# Side-chain choices for a minibinder against ribosomal protein uS17

A leucine on a strand of bacterial small ribosomal subunit protein uS17 offers a hydrophobic foothold in a site rich in charged side chains. A 63-residue minibinder meets this site with two helices. All structures and binding outcomes here are computed predictions, not measurements.

Target sequence: MKTQELNTKSTAQHRRFVGIVVRAKAQKTIAIEVEQKMMHPKYRKQYTHTTTYQVHDENAVAKVDDTVLFEECRPISKNKRWRLIEVLVRQARHE

Starting binder: SEEERERDARRIRDRATLIYLNGMIRRLEEQGVPDDDDRLRAIRDGRNVLSREYDRLEREAQQ

Predicted starting complex, target first:
């Protein structure tokens, strides 16, 4: 068996993003909006691109308007390849 | 008006979130977390996005 090569560059297969929860009605699935700054290559101007991710919330801890950290993971279902890591900021609730 | 109060509440919440995220970033930097750390980078990017949203809401509240 060949010794594993150490020349593999550090490839981030588990990309991490911060976004705001916009929907939390499905079973253990939340929708998170992420805006990213993009550079227009020809005009050298930044523009904003918004993406919505379907994110697995195993413990159902995130609520709408929370700011959360999530990461890419092995597909949990056909269209779900992201999982919640932590809630960074919770909106205050009075109950 | 109720719409104005609701918009102000959102603006206040966004400001509080920015303060919290900035504090989080500062603490990570003080701990020596490198700039290419995936968590730190993600938090910075999210902070920057929220700052743009907050500035937009602030301008709308002045109208």

Binder helix 1 lies against target Thr67, Leu88, Val89 and Gln91, while helix 2 covers target Arg16, Phe17, Glu35, Lys37, Leu69 and Glu86. Each round makes substitutions in the best binder so far, the parent sequence, and ranks the variant against it.

Round 1. Is Val49Ala worth pursuing for binding? Prediction: no, it binds worse. On helix 2, Val49 rests against target Glu35. Alanine removes two methyl groups, and the variant has no reliable placement on the target, so its contacts cannot explain the decline. Valine stays.

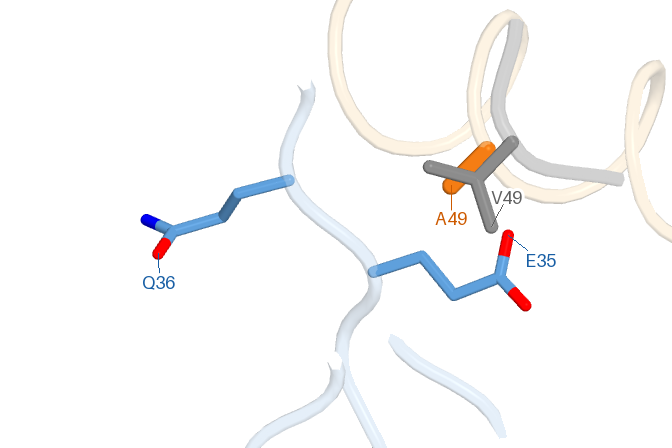
Val49Ala near target Glu35 and Gln36, with the old side chain gray, the new one orange and target residues blue. Only one of the repeated predictions is pictured each time, with dashes for its possible hydrogen bonds; a bond that most other predictions lack is treated as absent in the text.

Round 2. What, in brief, is the binding consequence of Ala42Trp? Prediction: decline. Ala42 on helix 2 sits against target Arg16 and Phe17. With tryptophan the binding arrangement becomes uncertain, probably because an indole cannot fit where a methyl group does. The parent sequence stands.

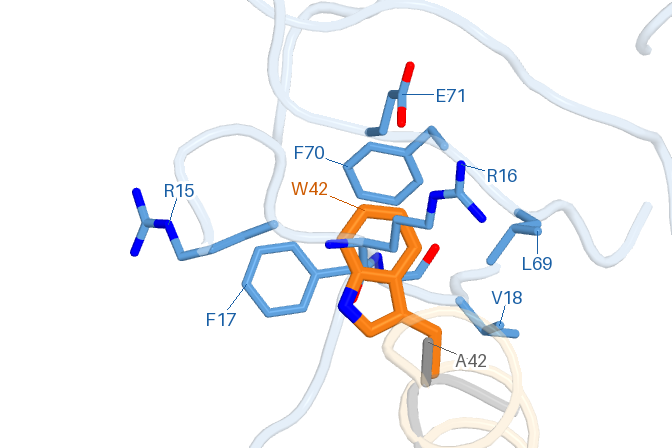
Ala42Trp, overlaid on the parent's pose, near target Arg16, Phe17, Val18 and Leu69.

Round 3. Were the binder to carry Arg13Gln, how would it fare? Prediction: likely worse than the parent sequence. Arg13 on helix 1 contacts Gln91 in a target loop, whereas the variant finds no clear position. Arginine's reach or positive charge may matter here, and it is retained.

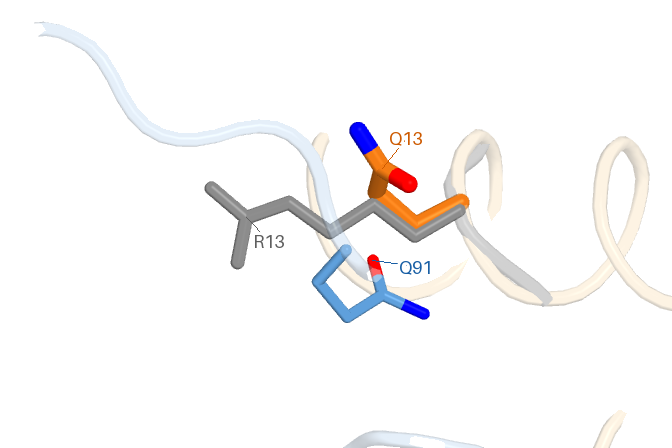
Arg13Gln, overlaid on the parent's pose, beside target Gln91.

Round 4. Is Thr17Leu worth pursuing? Prediction: no, it binds worse. Thr17 on helix 1 nestles against target Thr67 and Val89. Leucine is larger and lacks a hydroxyl, either of which might explain why the model cannot place this variant with confidence. Threonine stays.

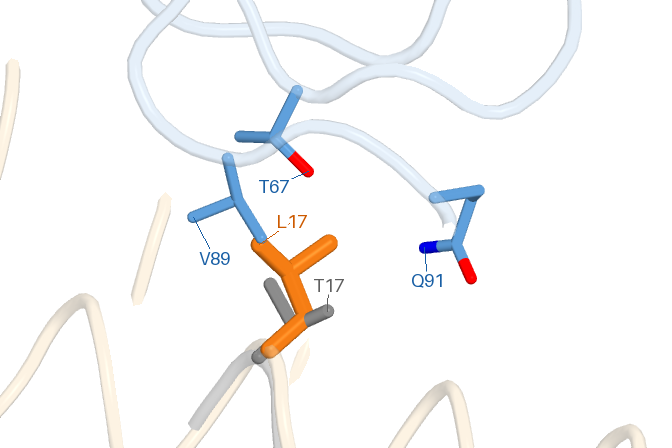
Thr17Leu, overlaid on the parent's pose, near target Thr67, Val89 and Gln91.

Round 5. What, in brief, does Arg5Glu/Asp45Gln mean for binding? Prediction: decline. Neither Arg5 on helix 1 nor Asp45 on helix 2 touches the target consistently, yet the variant lacks a dependable bound model. The contacts offer no explanation, and neither substitution can be singled out. Both are dropped.

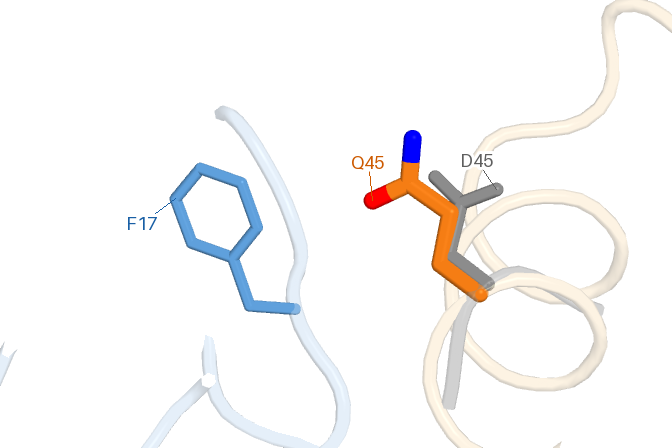
Asp45Gln, overlaid on the parent's pose, near target Phe17.

Round 6. How would a binder carrying Arg39Tyr fare? Prediction: likely worse than the parent sequence. Arg39 on helix 2 lies along target Leu69 and forms a salt bridge with target Glu86. Tyrosine has nonpolar surface but no positive charge, a plausible reason for the variant's uncertain placement. Arginine remains.

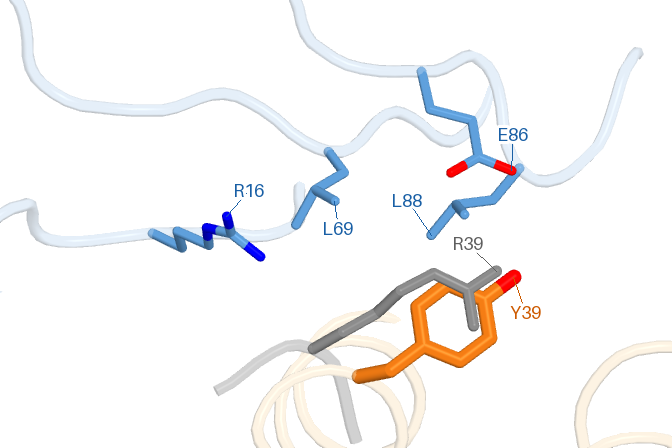
Arg39Tyr among target Arg16, Leu69, Glu86 and Leu88.

Round 7. Is Ala42Leu worth pursuing? Prediction: no, it binds worse. Alanine's fit against target Arg16 and Phe17 gives way to a poorly defined complex. Leucine is much smaller than tryptophan, so the space seems to exclude even moderate bulk. Alanine stays.

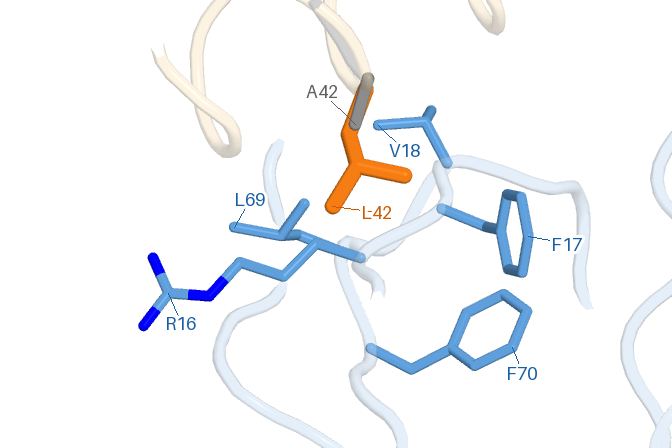
Ala42Leu, overlaid on the parent's pose, near target Arg16, Phe17, Val18 and Leu69.

Round 8. What, briefly, is the binding consequence of Ala42Val/Arg52His? Prediction: decline. Valine adds branching where Ala42 meets target Arg16 and Phe17. Farther along helix 2, Arg52 touches the similarly charged target Lys37, so histidine could ease repulsion but sacrifice packing. No trustworthy pose emerges, and the two effects cannot be separated. Neither substitution is kept.

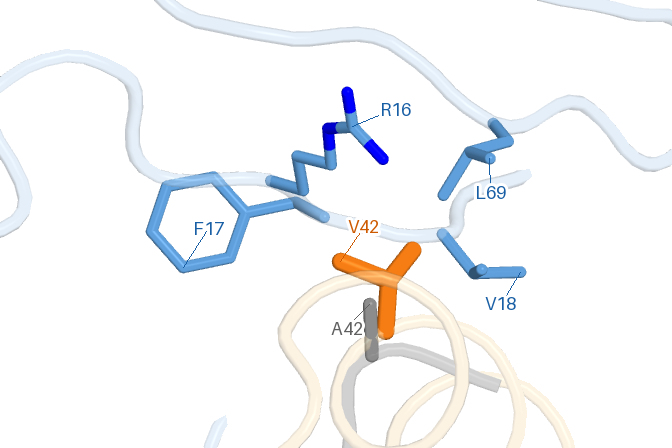
Ala42Val, overlaid on the parent's pose, near target Arg16, Phe17, Val18 and Leu69.

Round 9. Were the binder to carry Asp38Ser/Glu53Met, how would it fare? Prediction: likely better than the parent sequence. On helix 2, Asp38 only grazes target Ala12, His14 and Arg16, whereas serine hydrogen-bonds to that arginine. On the same helix, Glu53 holds a negative charge near target Glu35, whereas neutral methionine packs against it. The new bond, the relief of repulsion or both may help. The pair enters the parent sequence.

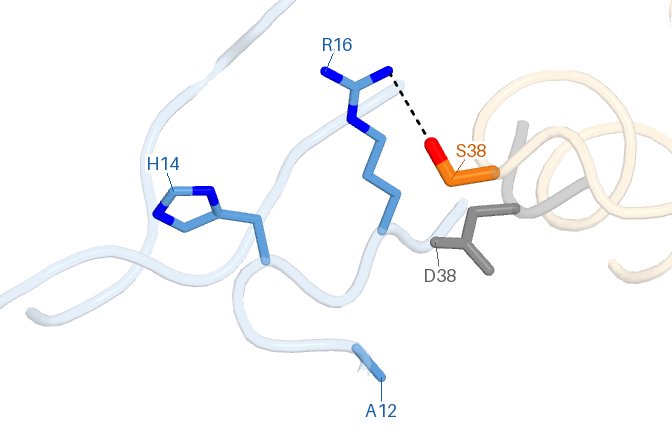
Asp38Ser near target Ala12, His14 and Arg16.

Round 10. Is Arg13Glu worth pursuing? Prediction: no, it binds far worse. The arginine touching target Gln91 becomes a shorter, negative residue, and the binder has no settled position. Together with the glutamine variant, this suggests a preference for a long, positive side chain, perhaps because target Asp65 is nearby. Arg13 stays.

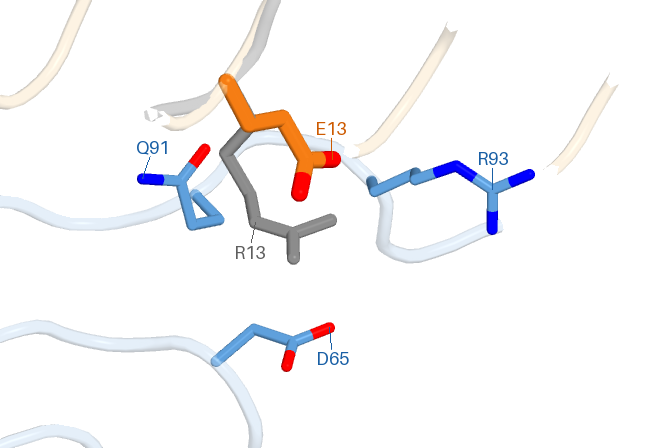
Arg13Glu, overlaid on the parent's pose, near target Asp65, Gln91 and Arg93.

Round 11. What, in brief, does Met24Val mean for binding? Prediction: steep decline. Met24 on helix 1 reaches target Leu88, while the valine variant cannot be placed reliably. Valine may be too short for this hydrophobic contact, and its branching also suits helices less well. Methionine is retained.

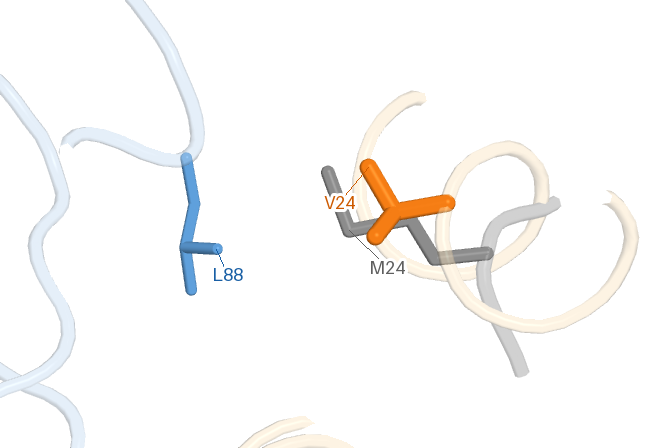
Met24Val beside target Leu88.

Round 12. How would the present binder fare with Val49Ala? Prediction: likely far better than the parent sequence. Alanine touches target Glu35, as valine does. Binder Met53 loses its contact with that glutamate, and binder Arg52 gains a salt bridge to it, possibly because the smaller neighbor leaves room. The same substitution ranks worse in round 1, so its value appears to depend on Ser38, Met53 or both. Ala49 is carried forward.

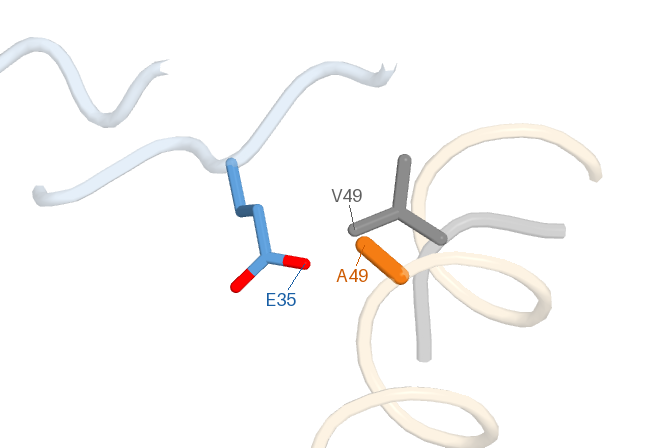
Val49Ala beside target Glu35.

Round 13. Is Ser38Tyr worth pursuing? Prediction: no, it binds far worse. Tyrosine leans on target His14 and Arg16 in place of serine's hydrogen bond to Arg16. The distant salt bridge between binder Arg52 and target Glu35 also disappears, suggesting that the bulky ring shifts helix 2. Serine stays.

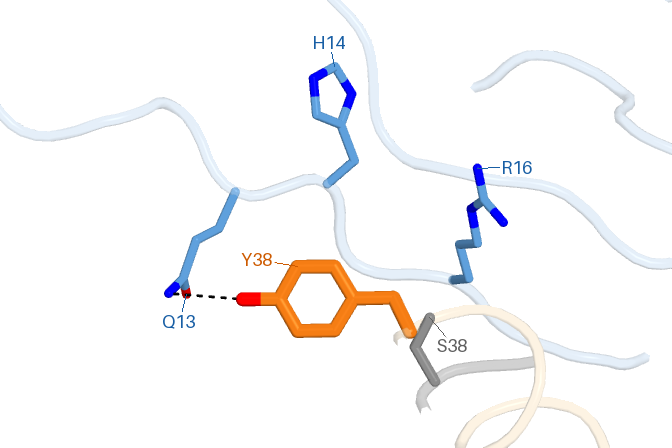
Ser38Tyr near target Gln13, His14 and Arg16.

Round 14. What, briefly, is the binding consequence of Tyr20Asn/Ala42Met? Prediction: steep decline. Asparagine removes the helix 1 ring that covers target Val89, and methionine adds bulk where alanine meets target Arg16 and Phe17. Lost packing, crowding or both could account for the ill-defined complex. The parent sequence is unchanged.

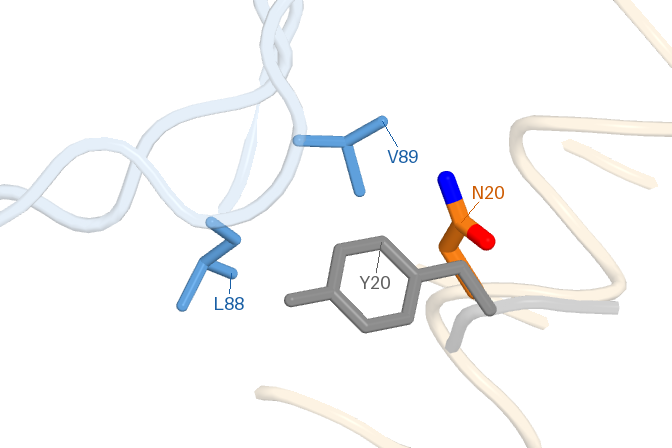
Tyr20Asn, overlaid on the parent's pose, near target Leu88 and Val89.

Round 15. Were the binder to carry Asp14Tyr, how would it fare? Prediction: likely better than the parent sequence. Asp14 on helix 1 has no lasting target contact, but tyrosine reaches target Ile20. Binder Arg13 and Thr17 also gain packing against target Asp65 and Thr67, respectively. A ring covering the nonpolar isoleucine may seat this part of the helix more closely. Tyr14 is carried forward.

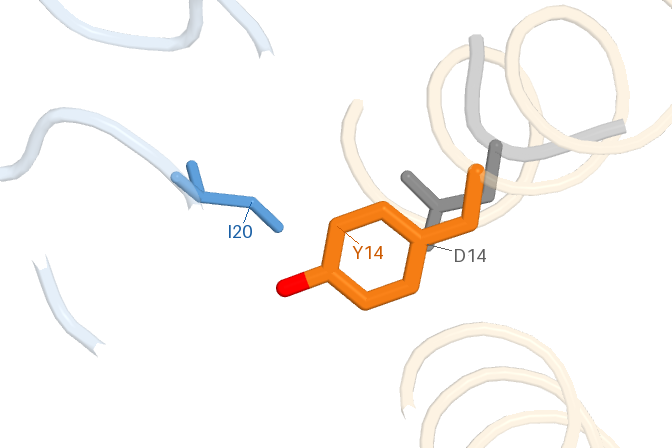
Asp14Tyr beside target Ile20.

Round 16. Is Glu6Trp/Arg39Phe worth pursuing? Prediction: no, it binds far worse. Glu6 on helix 1 has no regular target partner, whereas Arg39 engages target Leu69 and Glu86. The variant's placement is unresolved. Removing the charge that pairs with Glu86 is a plausible cause, as in round 6, though the tryptophan may contribute. Both are dropped.

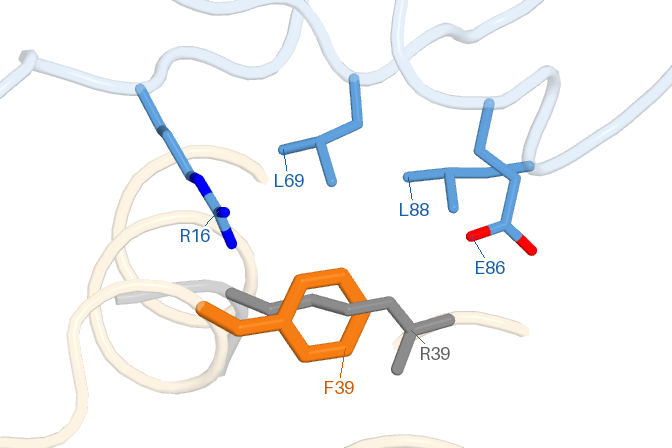
Arg39Phe among target Arg16, Leu69, Glu86 and Leu88.

Round 17. What, in brief, does Tyr14Trp/Arg39Asn mean for binding? Prediction: decline. Tryptophan preserves the contact with target Ile20. Asparagine gives up target Leu69 and Glu86, instead touching and hydrogen-bonding to target Arg16. Binder Ser38 loses its own bond to that arginine, and binder Ile43 leaves target Leu88. These losses may outweigh the new bond, but neither substitution is tested alone. Neither is kept.

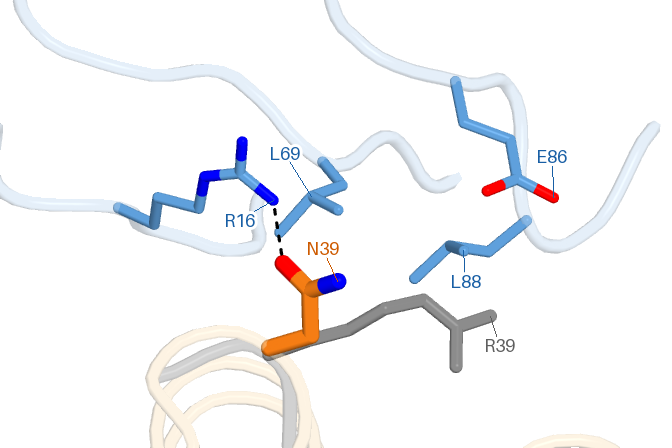
Arg39Asn among target Arg16, Leu69, Glu86 and Leu88.

The best design overall carries Asp14Tyr/Asp38Ser/Val49Ala/Glu53Met. Its interface is modeled with confidence, and it is predicted to bind far better than the starting binder.

Final binder: SEEERERDARRIRYRATLIYLNGMIRRLEEQGVPDDDSRLRAIRDGRNALSRMYDRLEREAQQ

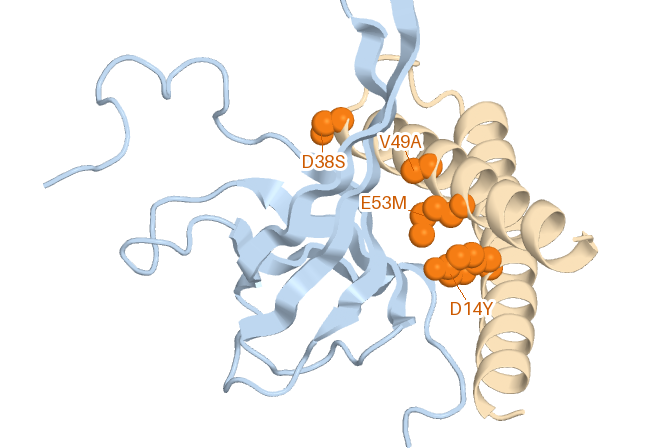
The final complex, with the target pale blue, the binder pale orange and side chains that differ from the start as orange spheres.

On binder helix 1, the predictions favor nonpolar packing with a polar edge. An aromatic ring at position 14 covers target Ile20, Tyr20 covers target Val89, and Leu21 and the long Met24 meet target Leu88. In the final model, binder Arg13 forms a salt bridge with target Asp65, and the compact Thr17 hydrogen-bonds to target Gln91.

On helix 2, they favor small residues interspersed with arginines. Ser38 hydrogen-bonds to target Arg16, Ala42 fits against target Arg16 and Phe17, and Ile43 adds packing on target Leu88. Arg39 pairs with target Glu86, while Arg52 and Arg56 pair with target Glu35. Alanine at position 49 is favored once Ser38 and the neutral Met53 are present.

The predictions argue against bulk at binder positions 38 and 42, leucine at 17, valine at 24, and removing the positive charge at 13 or 39.